Researcher: The target is a MIP18 family-like domain-containing protein from an unclassified Candidatus Omnitrophota.

Target sequence: MEPERTLEEKIWDALRLCYDYEIPVNIVELGLIYGFKIEELPGGWKSVEVRMTFTSPMCPMGDLIKKDVERRVATVPGVKQVSVVIAFDPPWDPTRMTEAAKLQLGLL

Starting minibinder sequence: PLSAEEQIAEINAEFDRLKSAYLSAVRYAKPENPPNSDEEFDRLQAMFIALLQRLYRRRGELIAEVLRQQ

Backbone model:
């Protein structure tokens, strides 16, 4: 019997559909997601707070990426509210990229 | 023929043009514009990401070529 995907796994799947446009790979493989919190709401609903960063503090497309995260996570069944907290401590660096992302971009 | 540095500059300019075109094509809920359907948004994103990835890889090849010659 295959295990049912957890709410956490579904949120990660949604985040993998979000992309950076300076380094064009999904934000999970790029290492931009520092984590997320799930809080319970009345009626069995969930509120999700995503903690993430950008590849630089002066990301011109940051608002678009943030809105895309909000949209994608809100599609997860049971999620009613989504918020995104941008953090630069710790700062992002290229070692946070997965090897798969580096290969996809020809960096290896 | 363009130098590797000139080719890199052209690729950077094309990056900027593609990102601007994508920002114009993506519609989040606004009073004057309906948002893209989910299917339309997915197609736009997939197309733009594929184009950006090709440019990113080409620029990386040029940078690596320049570095090997130093």

Modeller: All structures and binding effects here are inferred by computation, not observed in experiments.

Researcher: The first round pairs D42Q with I49Y in the binder's second helix. How does it fare?

Modeller: It ranks far worse than the start, which remains the baseline. D42 forms a salt bridge with the target's R72, and I49 rests against the target's Y19 and Y21. Glutamine gives up the charge and tyrosine may crowd the rings, but the variant has no reliable placement, and the two effects cannot be separated.

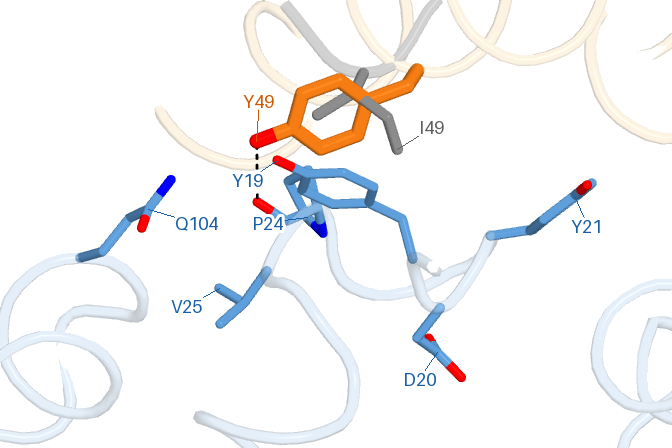
I49Y near the target's Y19, Y21 and P24, with the old side chain gray, the new one orange and target residues blue. Each close-up shows one of several predicted models, with close polar atoms joined by dashes; only those that persist from model to model count as bonds in the text.

Researcher: What about Y22F, in the binder's first helix?

Modeller: That ranks better and becomes the baseline. The tyrosine hydrogen-bonds to the target's Y21 and lies against both Y21 and L64. Phenylalanine loses the hydrogen bond, keeps the packing and also reaches the target's M61. A plain ring probably suits this hydrophobic patch, even though the binder's L23 and F41 shed some contacts.

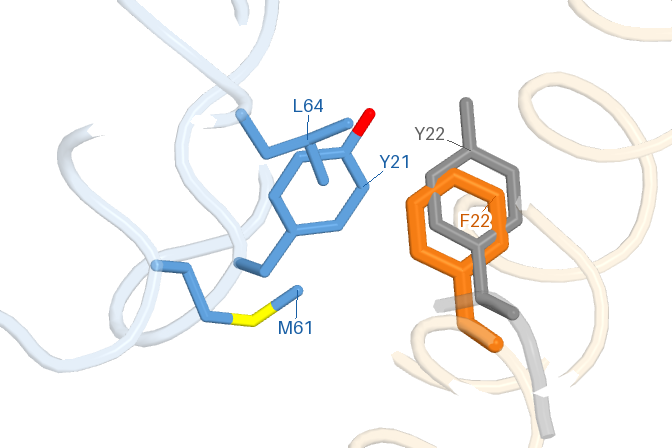
Y22F with the target's Y21, M61 and L64.

Researcher: And K19H, on the same helix?

Modeller: The ranking is essentially unchanged, so K19 stays. Lysine touches the target's Y21, E22 and M61 and makes a salt bridge with E22. Histidine loses E22, but stays against the other two and hydrogen-bonds to the backbone of Y21. One polar interaction seems to compensate for the other.

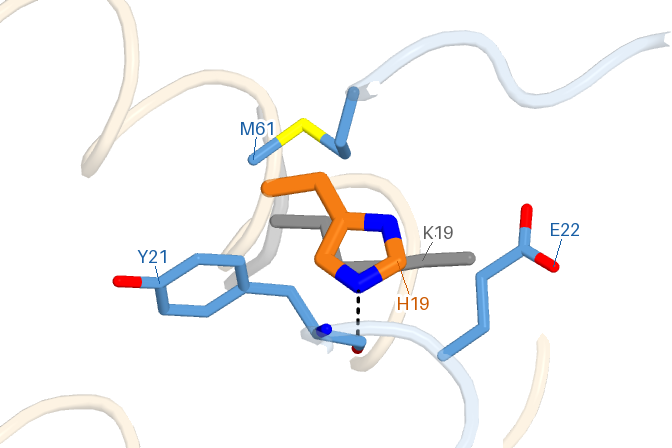
K19H with the target's Y21, E22 and M61.

Researcher: Suppose K19H comes with Q45K, in the second helix.

Modeller: The pair is predicted to destabilize the complex greatly. H19 again trades the salt bridge for a backbone hydrogen bond. Q45 lies against the target's Y19 and Y21 and hydrogen-bonds to Y21, D68 and R72. Lysine replaces those bonds with a salt bridge to D68, but brings its positive charge near the target's R71. Since K19H alone is neutral, suspicion falls on Q45K.

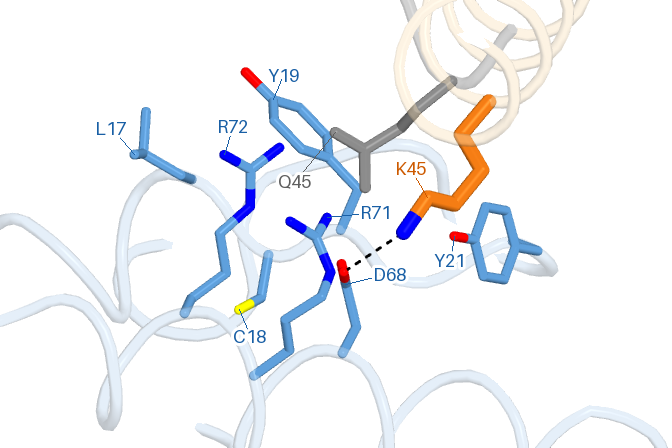
Q45K with target residues including Y21, D68, R71 and R72.

Researcher: What does Q45K do by itself?

Modeller: It also ranks far worse, so it needs no help from K19H. The lysine pairs with the target's D68 and hydrogen-bonds to the backbone of L17, yet leaves Y19 and sits close to both R71 and R72. Glutamine's neutral amide can donate and accept hydrogen bonds, serving acidic and basic neighbors together. Lysine only donates, and the arginines probably repel it.

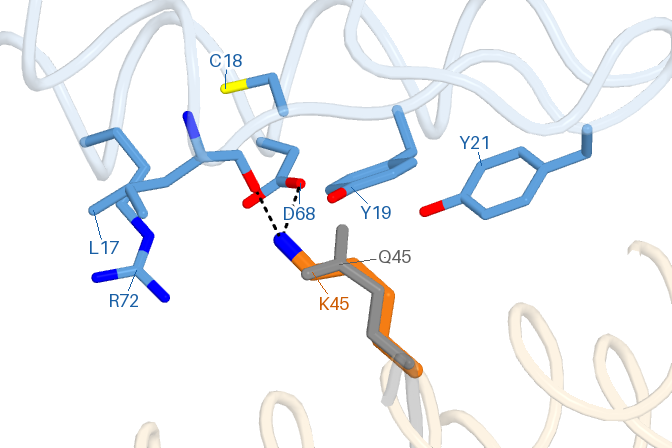
Q45K with target residues including L17, Y19, D68 and R72.

Researcher: How about K19H with N36E, in the binder's loop?

Modeller: That variant is far inferior by the score, and its position on the target is uncertain. N36 has no consistent target contact to lose, so the contacts don't explain the drop. With K19H tolerated alone, the cause is presumably N36E or the combination.

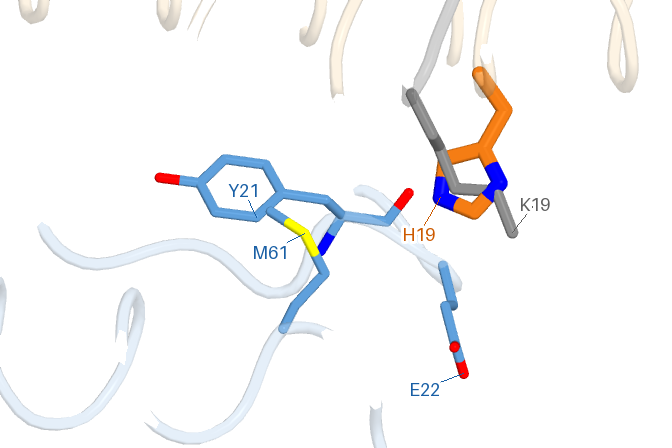
K19H with the target's Y21, E22 and M61.

Researcher: The next swap is K30M, in the first helix.

Modeller: It ranks about level with the baseline and is not kept. Neither lysine nor methionine holds a contact with the target here, which fits the lack of an effect.

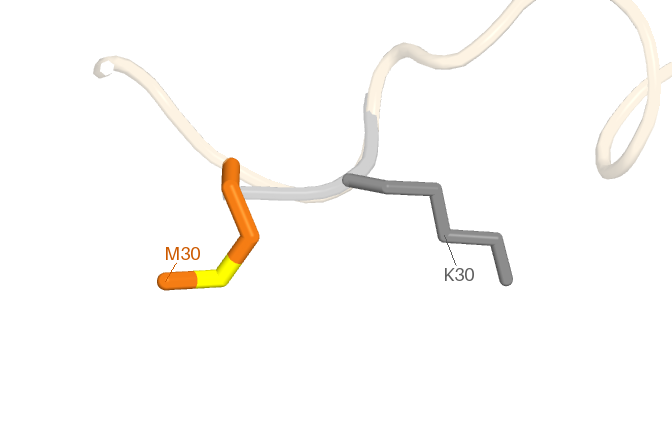
K30M, with no target residue close enough to be drawn.

Researcher: What happens with Q45H and Y56W together, both in the second helix?

Modeller: They rank worse. Histidine preserves the packing on the target's Y19 and Y21 and the hydrogen bond to Y21, but loses the bonds to D68 and R72. Tryptophan, like the tyrosine before it, covers the target's I23, P24 and L105, and it adds a hydrogen bond to the L105 backbone. The thinner network at position 45 is a plausible cause, though neither swap is tested alone.

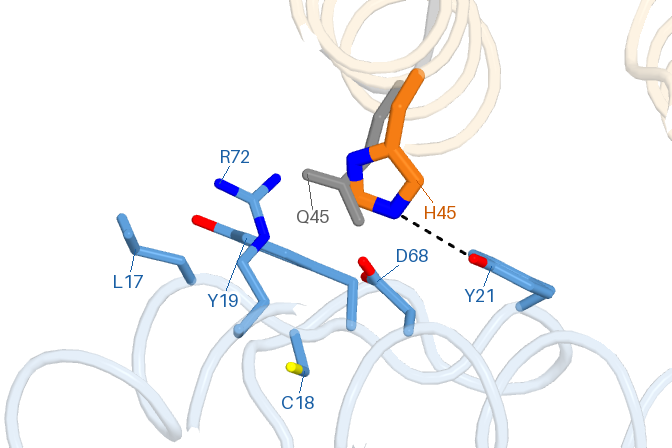
Q45H with target residues including Y19, Y21, D68 and R72.

Researcher: And P31V, in the first helix?

Modeller: It is predicted to stabilize the complex, so the baseline now carries Y22F and P31V. Neither proline nor valine makes lasting contact with the target in this round. Elsewhere, the binder's Q53 gains the target's Q104, while K19 leaves M61. These shifts hardly explain the gain. Valine restores a backbone hydrogen-bond donor that proline lacks, so it may act through the helix's shape.

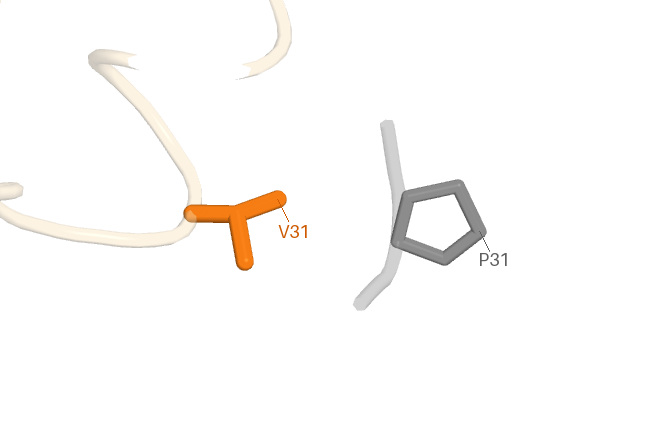
P31V, with the old binder laid onto the new pose and no target residue near enough to draw.

Researcher: How does Q45K do on this baseline?

Modeller: Once more it ranks far worse. Glutamine's hydrogen bonds give way to a salt bridge with the target's D68 and a bond to the L17 backbone, with R71 and R72 close to the new charge. The binder's D38 also loses its salt bridge to R71. Pairing with one acid apparently cannot offset those costs.

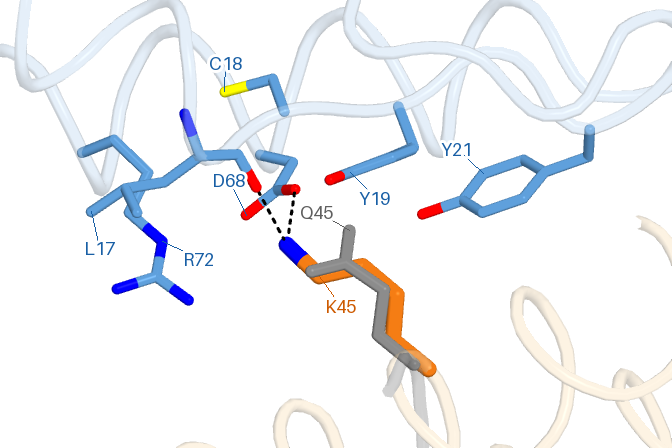
Q45K with target residues including Y21, D68 and R72.

Researcher: What about F41K, a turn earlier on that helix?

Modeller: The swap is predicted to destabilize the complex severely, and no dependable binding arrangement emerges. F41 lies against the target's L64 and D68. Although lysine might seem a partner for D68, it removes a broad hydrophobic face and would likely add positive charge near the target's arginines.

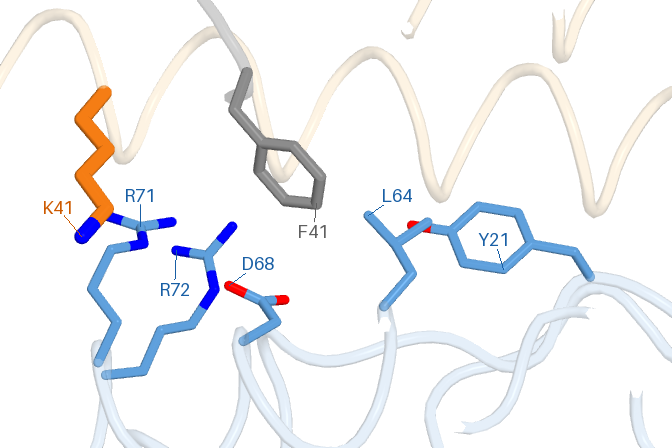
F41K laid onto the earlier design's pose, with target residues including L64, D68, R71 and R72.

Researcher: This round combines F22Y with Q45K.

Modeller: The result is far inferior by the score. In the baseline, F22 touches the target's Y21, M61 and L64, while Q45 links Y21, D68 and R72. The variant cannot be placed with confidence, so there are no new contacts to read. Q45K alone causes a large drop, which leaves the share of F22Y unknown.

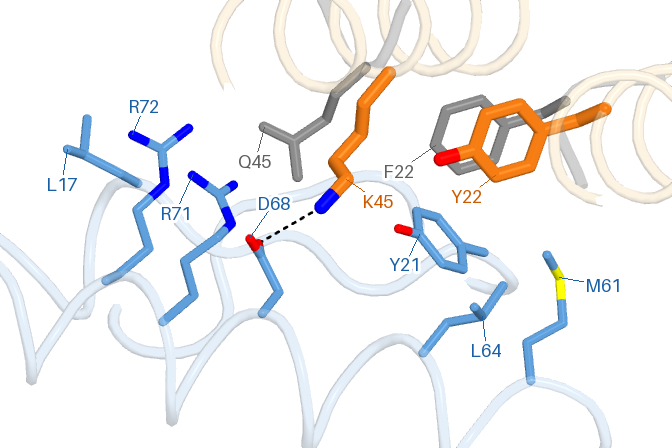
Q45K and F22Y with target residues including Y21, M61, L64 and D68.

Researcher: And K19H with Q45K, now that V31 is present?

Modeller: They rank far worse here too. H19 bonds to the backbone of the target's Y21 and touches M61, giving up the salt bridge to E22. K45 again pairs with D68 beside R71, losing glutamine's hydrogen bonds, and the binder's F41 comes away from D68. Histidine evidently offers no rescue.

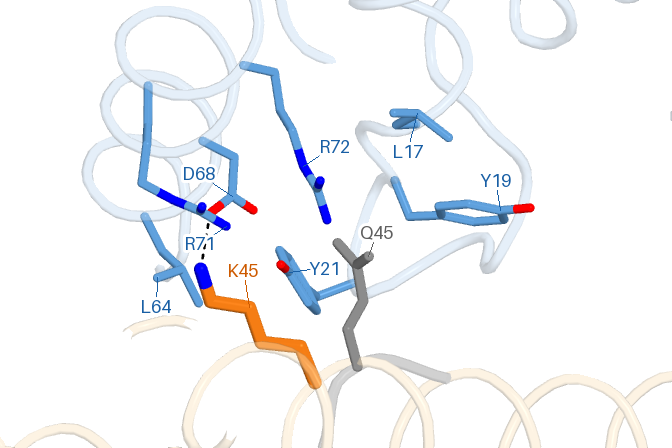
Q45K with target residues including Y21, D68, R71 and R72.

Researcher: What comes of E5A with F22Y, both in the first helix?

Modeller: The design ranks far below the baseline. Position 5 makes no regular target contact with either side chain. Where F22 packs against the target's Y21, M61 and L64, tyrosine only grazes Y21, and the binder's I49 and Q53 lose contacts as well. That agrees with the earlier preference for phenylalanine, but E5A could contribute, perhaps through the binder's own fold.

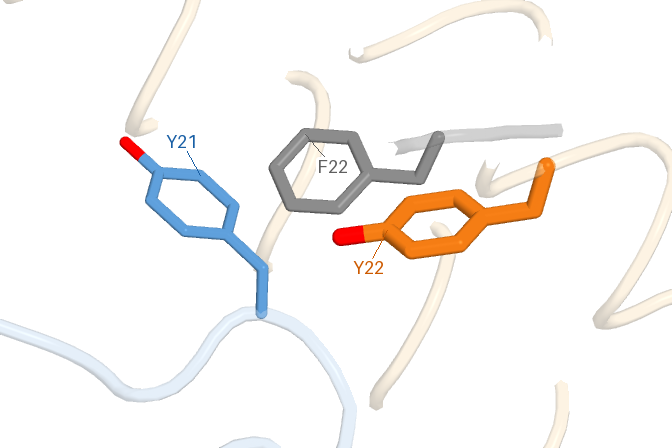
F22Y beside the target's Y21, with the old binder laid onto the new pose.

Researcher: How about K30M with L52G, one in each helix?

Modeller: This pair is superior by the score, and both swaps enter the baseline. K30 has no stable target contact, whereas M30 settles against the target's Y21 and L64. L52 lies against the target's Y21 and P24, while glycine only brushes P24. The first helix's contacts shift too: the binder's L23 gains Y21 and E22, K19 bonds to the E22 backbone, and F22 leaves Y21.

Removing the leucine may let the helices sit differently, bringing methionine onto the hydrophobic patch. But K30M alone was neutral before P31V, and L52G is never tested alone, so neither can take the credit.

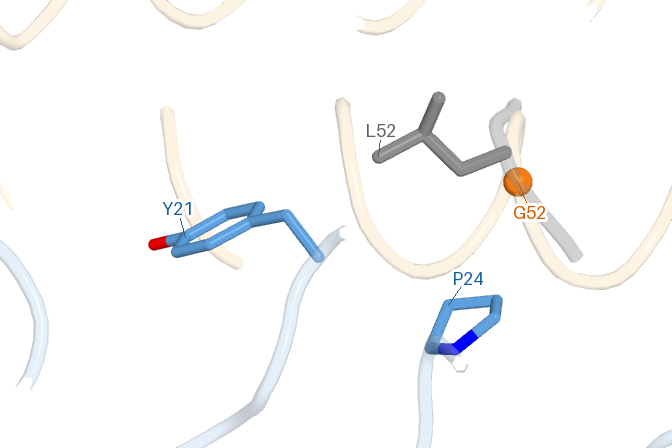
L52G with the target's Y21 and P24.

Researcher: And R27N, in the first helix?

Modeller: It makes no appreciable difference to the ranking, so R27 stays. Arginine rests on the target's M61, and the shorter asparagine scarcely reaches it. That contact seems to contribute little.

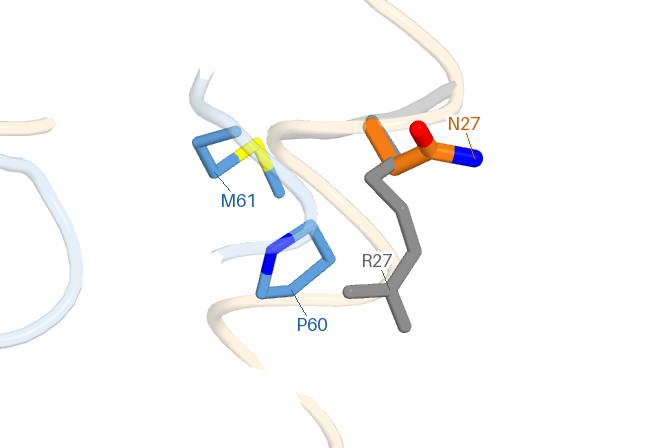
R27N with the target's P60 and M61.

Researcher: Which design comes out best overall?

Modeller: The one carrying Y22F, P31V, K30M and L52G. It ranks far better than the start, and its interface is predicted with confidence.

Final sequence: PLSAEEQIAEINAEFDRLKSAFLSAVRYAMVENPPNSDEEFDRLQAMFIALGQRLYRRRGELIAEVLRQQ

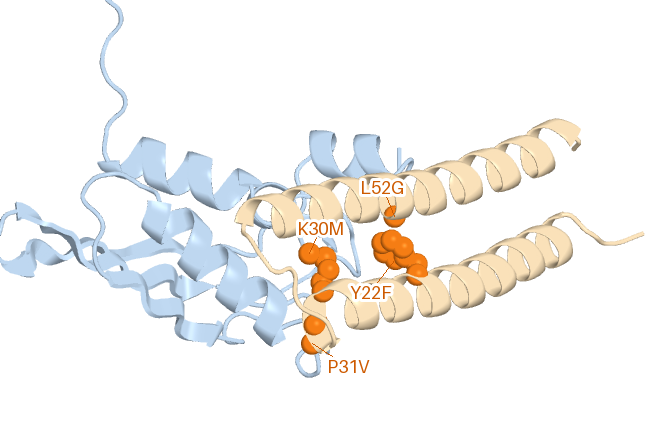
The whole final complex, with the target pale blue, the binder pale orange and side chains that differ from the start as orange spheres.

Researcher: So what does this target want from a binder?

Modeller: The predictions favor hydrophobic cover for the target's Y21, M61 and L64, supplied in the final model by the binder's L23, V26, M30, V31, F41 and F48. Along the second helix, I49 meets the target's Y19, Y21 and P24, Q53 bonds to the P24 backbone, and Y56 lies over P24 and L105. Several of these positions are never varied, so their roles rest on modelled contacts alone.

At the target's charged patch, the predictions favor a neutral glutamine at binder position 45, bonding to Y21, D68 and R72, with the acidic D38 and D42 facing R71 and R72. They prefer phenylalanine to tyrosine at 22, although it is no longer a main contact in the final model, and valine to proline at 31. Glycine at 52 is supported only alongside M30, while position 19 tolerates histidine and position 27 asparagine.

What they disfavor most clearly is lysine at 45 or 41, where a positive charge near the target's arginines would replace a hydrogen-bonding amide or an aromatic ring.